The site on this bacterial STAS/SEC14 domain-containing protein poses a mixed chemical problem. Valine, leucine, proline and phenylalanine side chains lie among polar and charged ones, so a binder has to cover greasy surface without stranding groups that need water or a hydrogen-bonding partner.

Target: MRYNPKFKIWLDNNVLIAMVKGSWSQQDAEDFAQEFKAVVTPLLGDDWASVMLLDNWHLGVPGIEPVIKDLVRWKIARGLRYSAHVYWPSTVKEFQLDKMVQDVNSRFELQKFKQPQQAFDWLETHGFNTDNQQKLAVD

Starting minibinder, 81 residues: HLSRRSRRLRRQLLRLAREVERMQRSGVIQLPSAQPPVVSRAARGDGAARRELDRFSDDEVEFLINYLTVFIAQARAAARQ

Predicted complex (target, then binder):
């Protein structure tokens, strides 16, 4: 089993939380997608939400875009209803993220936030609560 | 304001961005936009867009340099096939 230090993915109730960092190669995106699908498996069959912590992510090569786009399509087809992206405003991050987050439907909503607490508060208004946000204090 | 390194990075970015503009104009690439609109405008000589690039971090400029380098290489390889 290979540990990839460029991301960490975990569950808190019905919320998947991903902390991502560094500059991504295509292999990093493929590793992320594989681990994402494995980690989220216990939530499939129900509606779920996600928080993507992107402040320390330094984007990726063009080759990551189809990989993550396919993952986004997969997530929405399998019960993802709300996704919060957390990062300070960045034209370059928005450029690459916009290319990868497409083909959404009316049952899915994405919101952008500057701070993790805002994202968790937003998910709570939709019924998605988290119990242990202490992991974010290490960030 | 900008260091010698920072100015060099922005010159390099603009050189790559102009190459992308030439490839799009000549029909070499028909794919969705390879670069942020502000980068395209700066490559075409827009002064306000060039001042906006000065506000990007060096890390963001380095990302764009690497991104466009890979994009151009892939586009040229596809054109040879």
């Amino acid at each position: 089993m290979r540990y990839n230090p460029k991301f960490k993915i975990w569950l808190d109730n019905n919320v998947l939380i991903a902390m991502v960092k560094g500059s991504w190669s295509q292999q990093d995106a493929e590793d992320f997608a594989q681990e994402f699908k494995a980690v989220v498996t216990p939530l499939l069959g129900d509606d779920w939400a996600s928080v993507m912590l992107l402040d320390n992510w330094h984007l990726g090569v063009p080759g990551i875009e189809p990989v993550i786009k396919d993952l986004v399509r997969w997530k929405i087809a399998r019960g993802l209803r709300y996704s919060a992206h957390v990062y300070w405003p960045s034209t370059v991050k928005e450029f690459q993220l916009d290319k990868m987050v497409q083909d959404v439907n009316s049952r899915f909503e994405l919101q952008k936030f500057k701070q993790p607490q805002q994202a968790f508060d937003w998910l709570e208004t939709h019924g998605f609560n988290t119990d242990n946000q202490q992991k974010l204090a290490v960030d | 304001h900008l260091s010698r390194r920072s100015r060099r990075l922005r010159r390099q970015l603009l050189r790559l961005a102009r190459e992308v503009e030439r490839m799009q104009r000549s029909g070499v690439i028909q794919l969705p936009s390879a670069q942020p609109p502000v980068v395209s405008r700066a490559a075409r000589g827009d002064g306000a867009a060039r001042r906006e690039l000065d506000r990007f971090s060096d890390d963001e400029v380095e990302f764009l340099i690497n991104y466009l380098t890979v994009f151009i290489a892939q586009a040229r390889a596809a054109a040879r096939q």

Initially, the binder's fourth helix supplies E60, F63, L64, Y67 and V70 to the interface, and its loops add S33, P36 and F56. None of these binders has been made or assayed; structures and binding effects alike are computed. Each variant is built on, and compared with, the best design so far, called the incumbent.

## E60R

Consider E60R, which is predicted to worsen binding severely. The binder's E60 hydrogen-bonds to target S90 and rests against target V92. Arginine is longer, oppositely charged and a hydrogen-bond donor, so it probably cannot reproduce that arrangement. The variant has no reliable modelled pose and is dropped.

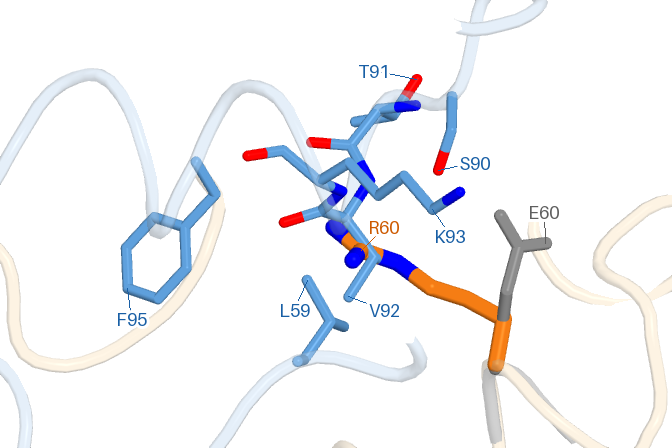
E60R laid onto the earlier design's pose, with the old side chain gray, the new one orange and target residues, including S90 and V92, blue. Dashes in these pictures mark polar contacts in a single prediction; only those that persist from model to model count as bonds in the text.

## F71V

The F71V swap boosts predicted affinity for the target. Both side chains only graze target P62, so the contacts don't explain the gain, though a bulky ring may be awkward at this edge. This becomes the incumbent.

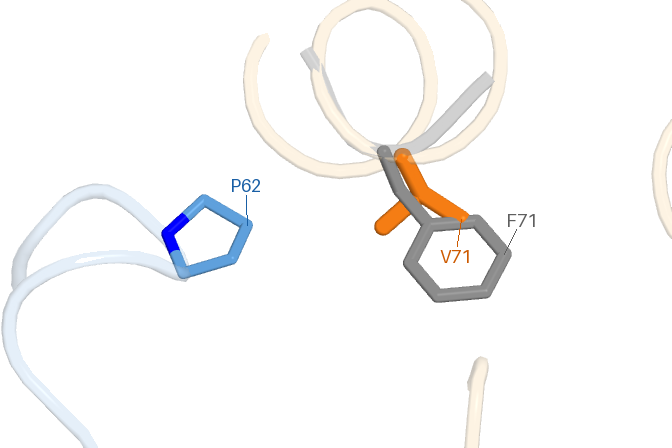
F71V beside target P62.

## A34L/F63Q

Following A34L/F63Q, the binder is expected to bind about as strongly as before. Its residue 34 skims target F95 either way, while residue 63 keeps target L59 and trades target V92 for H58. The swaps could be individually neutral or could cancel out, and the pair is not kept.

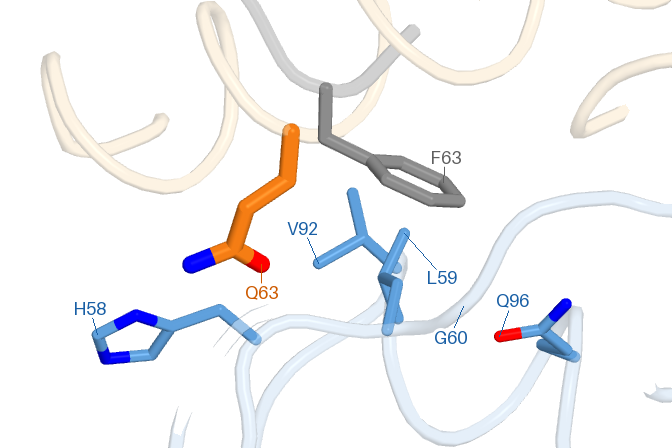
F63Q with target H58, L59 and V92.

## S33A/P36A

Once S33A/P36A is introduced, the modelled interaction weakens. In the incumbent, S33 hydrogen-bonds through its backbone to target K99, and P36 lies against target F95; the variant cannot be placed with confidence. Alanine retains the backbone groups at 33 but lacks proline's rigid ring at 36, making P36A the likelier culprit. The incumbent stays.

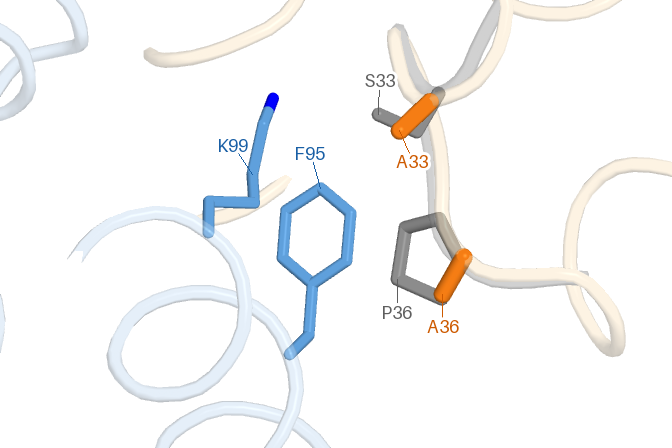
S33A/P36A near target F95 and K99.

## E60H

For E60H, the computed call is worse. Histidine still sits against target V92 but loses the hydrogen bond to target S90. Together with the arginine result, this suggests that packing alone is insufficient here and that the carboxylate matters. The binder keeps E60.

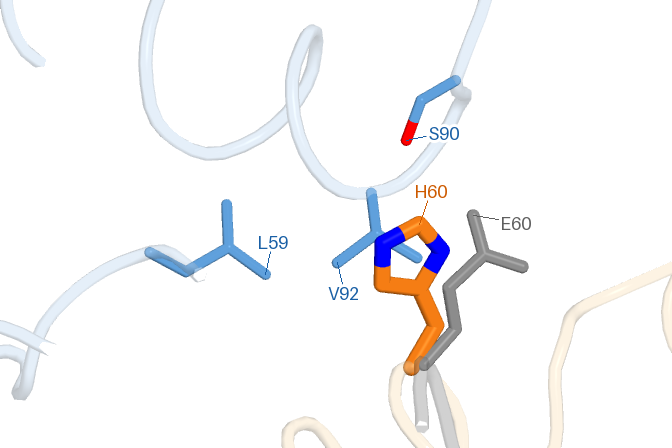
E60H with target L59, S90 and V92.

## F63Q

Next is F63Q alone; relative to the incumbent, predicted binding improves. Phenylalanine contacts target L59 and V92, whereas glutamine lies along target H58 and L59, where a flexible amide plausibly suits the partly polar loop. F63Q is carried forward, and its gain implies that A34L offsets it in the earlier pair.

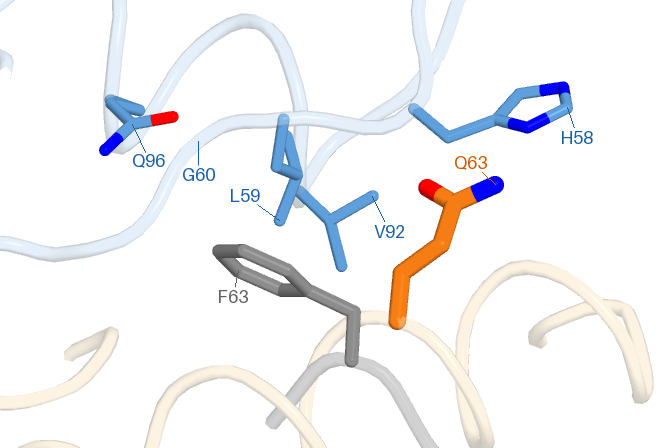
F63Q among target H58, L59, V92 and Q96.

## E60R/V71P

Consider E60R/V71P, which is expected to make binding far worse. No dependable pose emerges. Arginine again replaces the glutamate that bonds to target S90, which could account for the loss by itself. Proline may also distort the binder's fourth helix near target P62, but its share cannot be separated. Both are discarded.

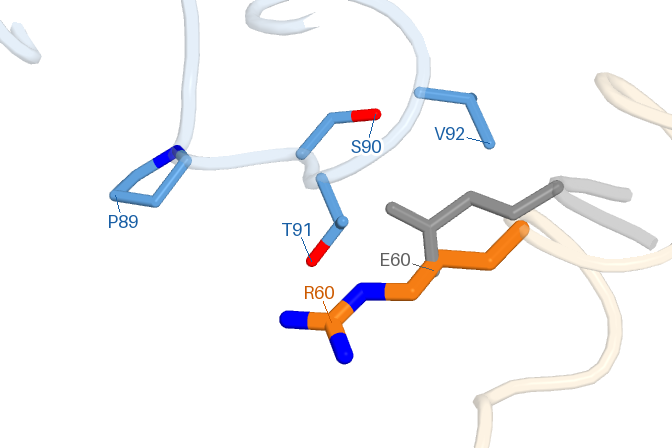
E60R beside target P89, S90, T91 and V92.

## F56M/Q81R

The F56M/Q81R pair leaves predicted affinity about where it is. The binder's F56 covers target T91 and V92, while methionine merely brushes V92. A new hydrogen bond from binder E60 to the backbone of target T91 may compensate. Binder residue 81 makes no lasting contact in either form, and the incumbent stands.

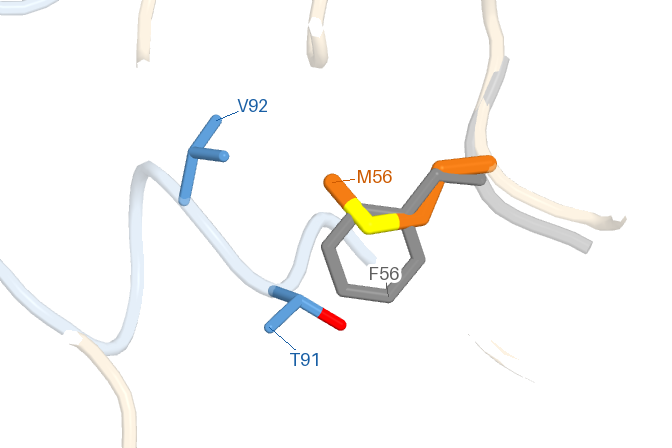
F56M with target T91 and V92.

## V71L

Following V71L, the binder is predicted to hold the target about as tightly as before. Leucine's extra reach turns a glancing touch on target P62 into real packing, yet that brings no clear benefit. Valine stays.

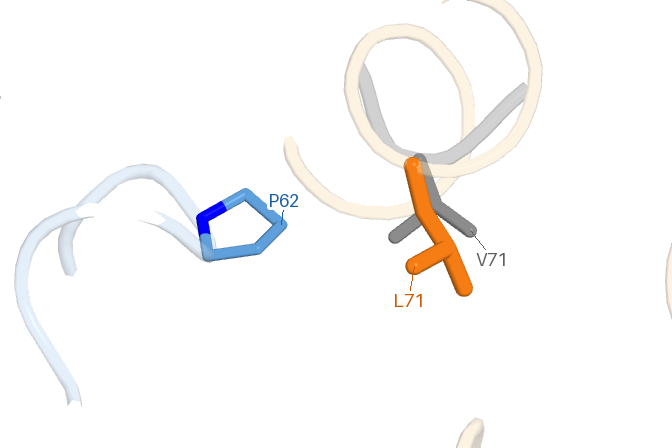
V71L next to target P62.

## L31D/S33A

Once L31D/S33A is introduced, the computed interaction strengthens. The binder's L31 has no consistent partner, but aspartate forms a salt bridge with target K99. Binder A33 preserves the backbone hydrogen bond to that lysine, which needs no serine hydroxyl. The new charge pair is a plausible explanation, although neither swap is tested alone. Both join the incumbent.

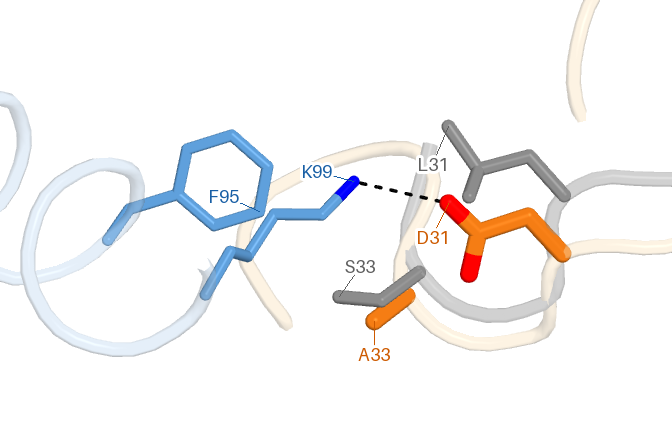
L31D/S33A with target F95 and K99.

## V70A/V71L

Next is V70A/V71L; against the incumbent, modelled binding improves. Shrinking binder residue 70 keeps its contact with target V61 and releases target P62, against which residue 71 now packs as either valine or leucine. Binder Y67 also gains contact with target Q96.

Since V71L alone is neutral in an earlier background, alanine may let the helix settle better, by itself or together with leucine. Both swaps are kept.

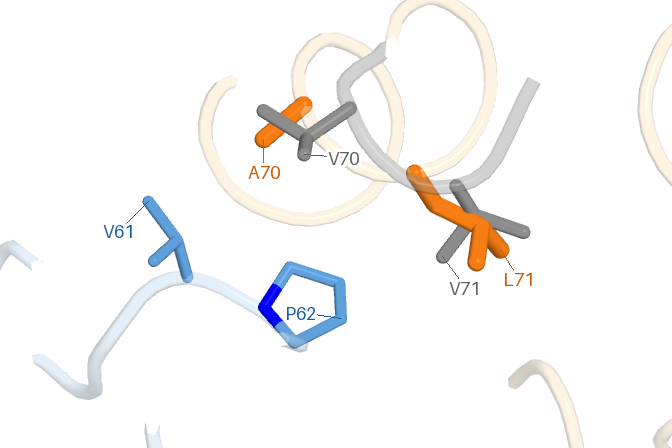
V70A/V71L beside target V61 and P62.

## Q63H

For Q63H, the predicted call is no real difference. Histidine lies against target H58 and L59 just as glutamine does, suggesting that another polar side chain of similar reach can serve. The incumbent retains glutamine.

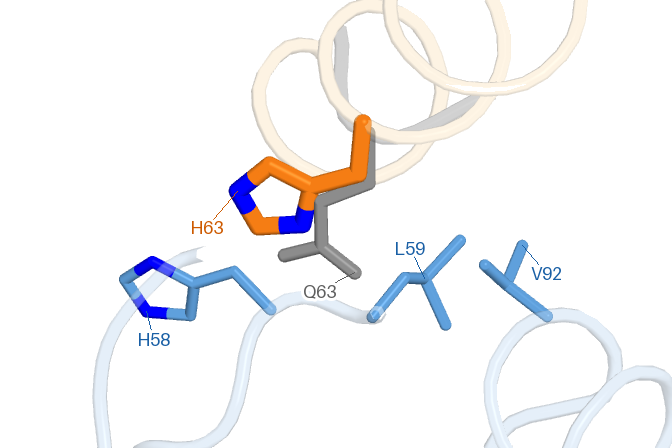
Q63H with target H58, L59 and V92.

## A34N

Consider A34N, which is expected to leave binding essentially alone. Alanine lightly touches target F95 and K99, asparagine only F95. Target K99 gains packing from binder A33 and a hydrogen bond from binder Y67, but binder D31 comes close to the like-charged target E65. These shifts may balance, and the swap is not adopted.

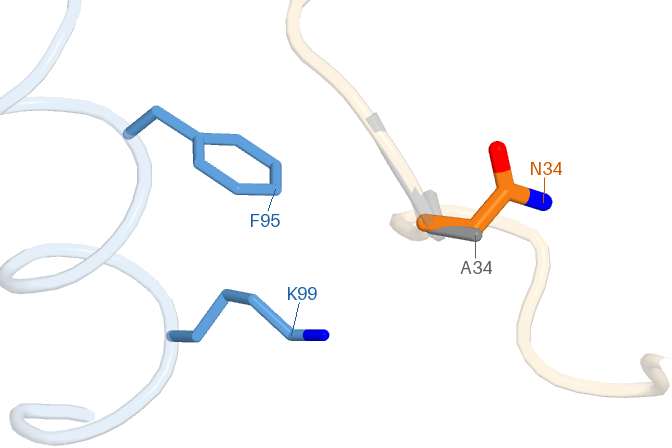
A34N near target F95 and K99.

## Y67N

The Y67N swap badly compromises predicted affinity. The binder's tyrosine spans target V61, P62, E65, F95 and Q96 and hydrogen-bonds to E65, serving both the greasy and polar sides of the site. Asparagine is presumably too small to do this. The variant yields no trustworthy pose, and tyrosine stays.

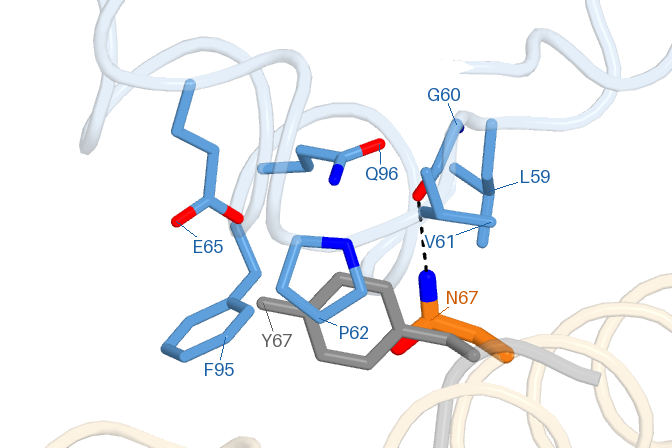
Y67N amid target V61, P62, E65, F95 and Q96.

## A34G

Following A34G, modelled binding is about as strong as before. Glycine, like alanine, skims target F95 and K99, so the methyl group seems dispensable. Again binder Y67 gains a hydrogen bond to target K99 while binder D31 approaches target E65. The incumbent is unchanged.

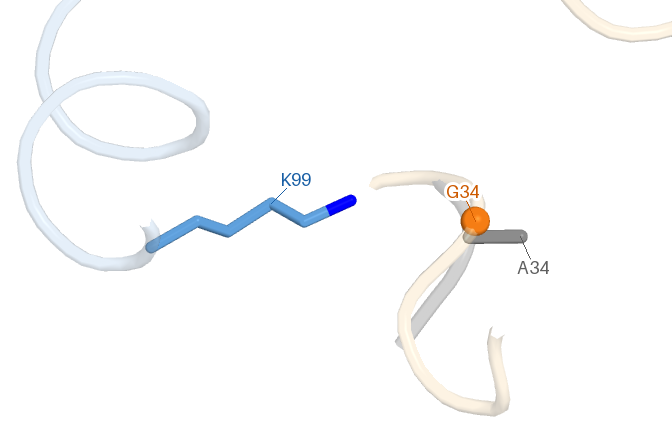
A34G beside target K99.

## Q63N/A70F

Once Q63N/A70F is introduced, the predicted interaction weakens. Asparagine still meets target H58 and L59, and phenylalanine adds target P62 to alanine's contact with V61, so lost contacts don't explain the result. Crowding at binder position 70 or a shorter reach at 63 could be responsible. Neither swap is kept.

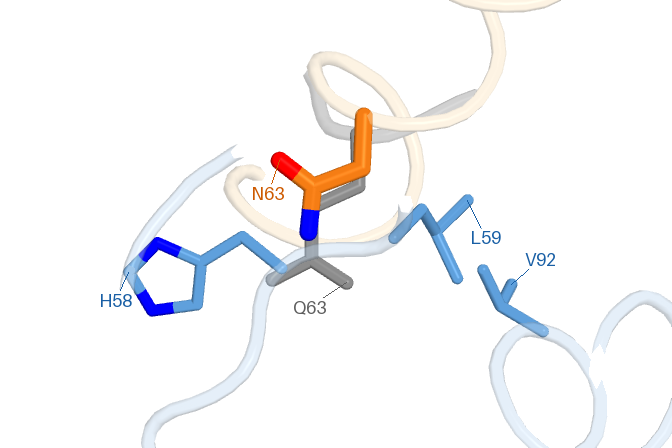
Q63N with target H58, L59 and V92.

## Y67I/A70W

Next is Y67I/A70W; relative to the incumbent, computed binding deteriorates sharply. Isoleucine lacks both the aromatic ring and the hydroxyl that bonds to target E65, while tryptophan puts great bulk where alanine meets target V61. Either could hurt, and there is no credible pose to inspect. The pair is dropped.

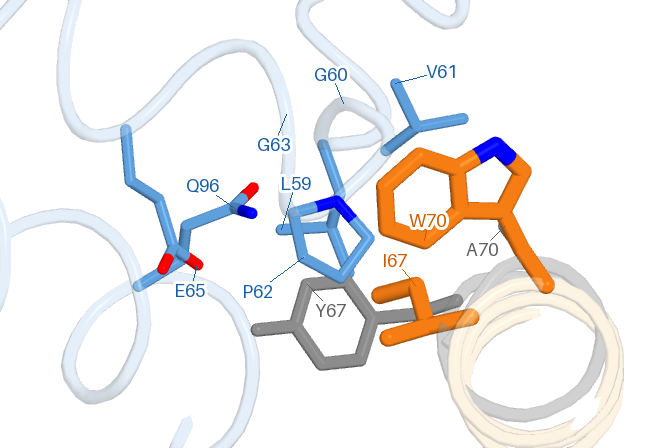
Y67I/A70W near target V61, P62, E65 and Q96.

## What the predictions favor

The best design overall carries L31D/S33A/F63Q/V70A/F71L. It is predicted to bind far better than the start, with a confidently modelled interface.

Final sequence: HLSRRSRRLRRQLLRLAREVERMQRSGVIQDPAAQPPVVSRAARGDGAARRELDRFSDDEVEQLINYLTALIAQARAAARQ

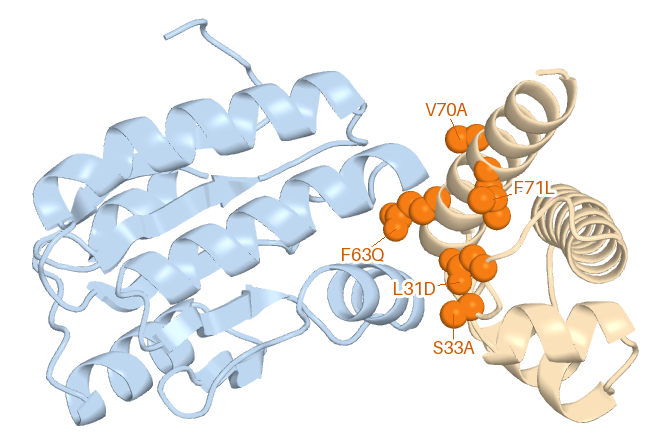
The whole final complex, with the target pale blue, the binder pale orange and side chains that differ from the start as orange spheres.

The predictions favor a binder helix anchored by tyrosine at 67, spanning the target's hydrophobic patch and bonding to its E65, and by glutamate at 60, bonding to target S90. Binder L64 and F56 cover target V92, with methionine apparently tolerated at 56. Position 63 prefers glutamine or histidine to phenylalanine, and a small residue at 70 pairs well with leucine at 71, over target V61 and P62.

In the binder's loop, the favored arrangement is aspartate at 31 and a backbone hydrogen bond from 33, both engaging target K99, plus proline at 36 against target F95. Position 34 accepts alanine, glycine or asparagine, while leucine appears to cost something.

The predictions disfavor arginine or histidine at binder position 60, losing the tyrosine at 67 and phenylalanine at 71. On the weaker evidence of paired swaps, they also argue against large aromatics at 70, proline at 71 and removing the proline at 36.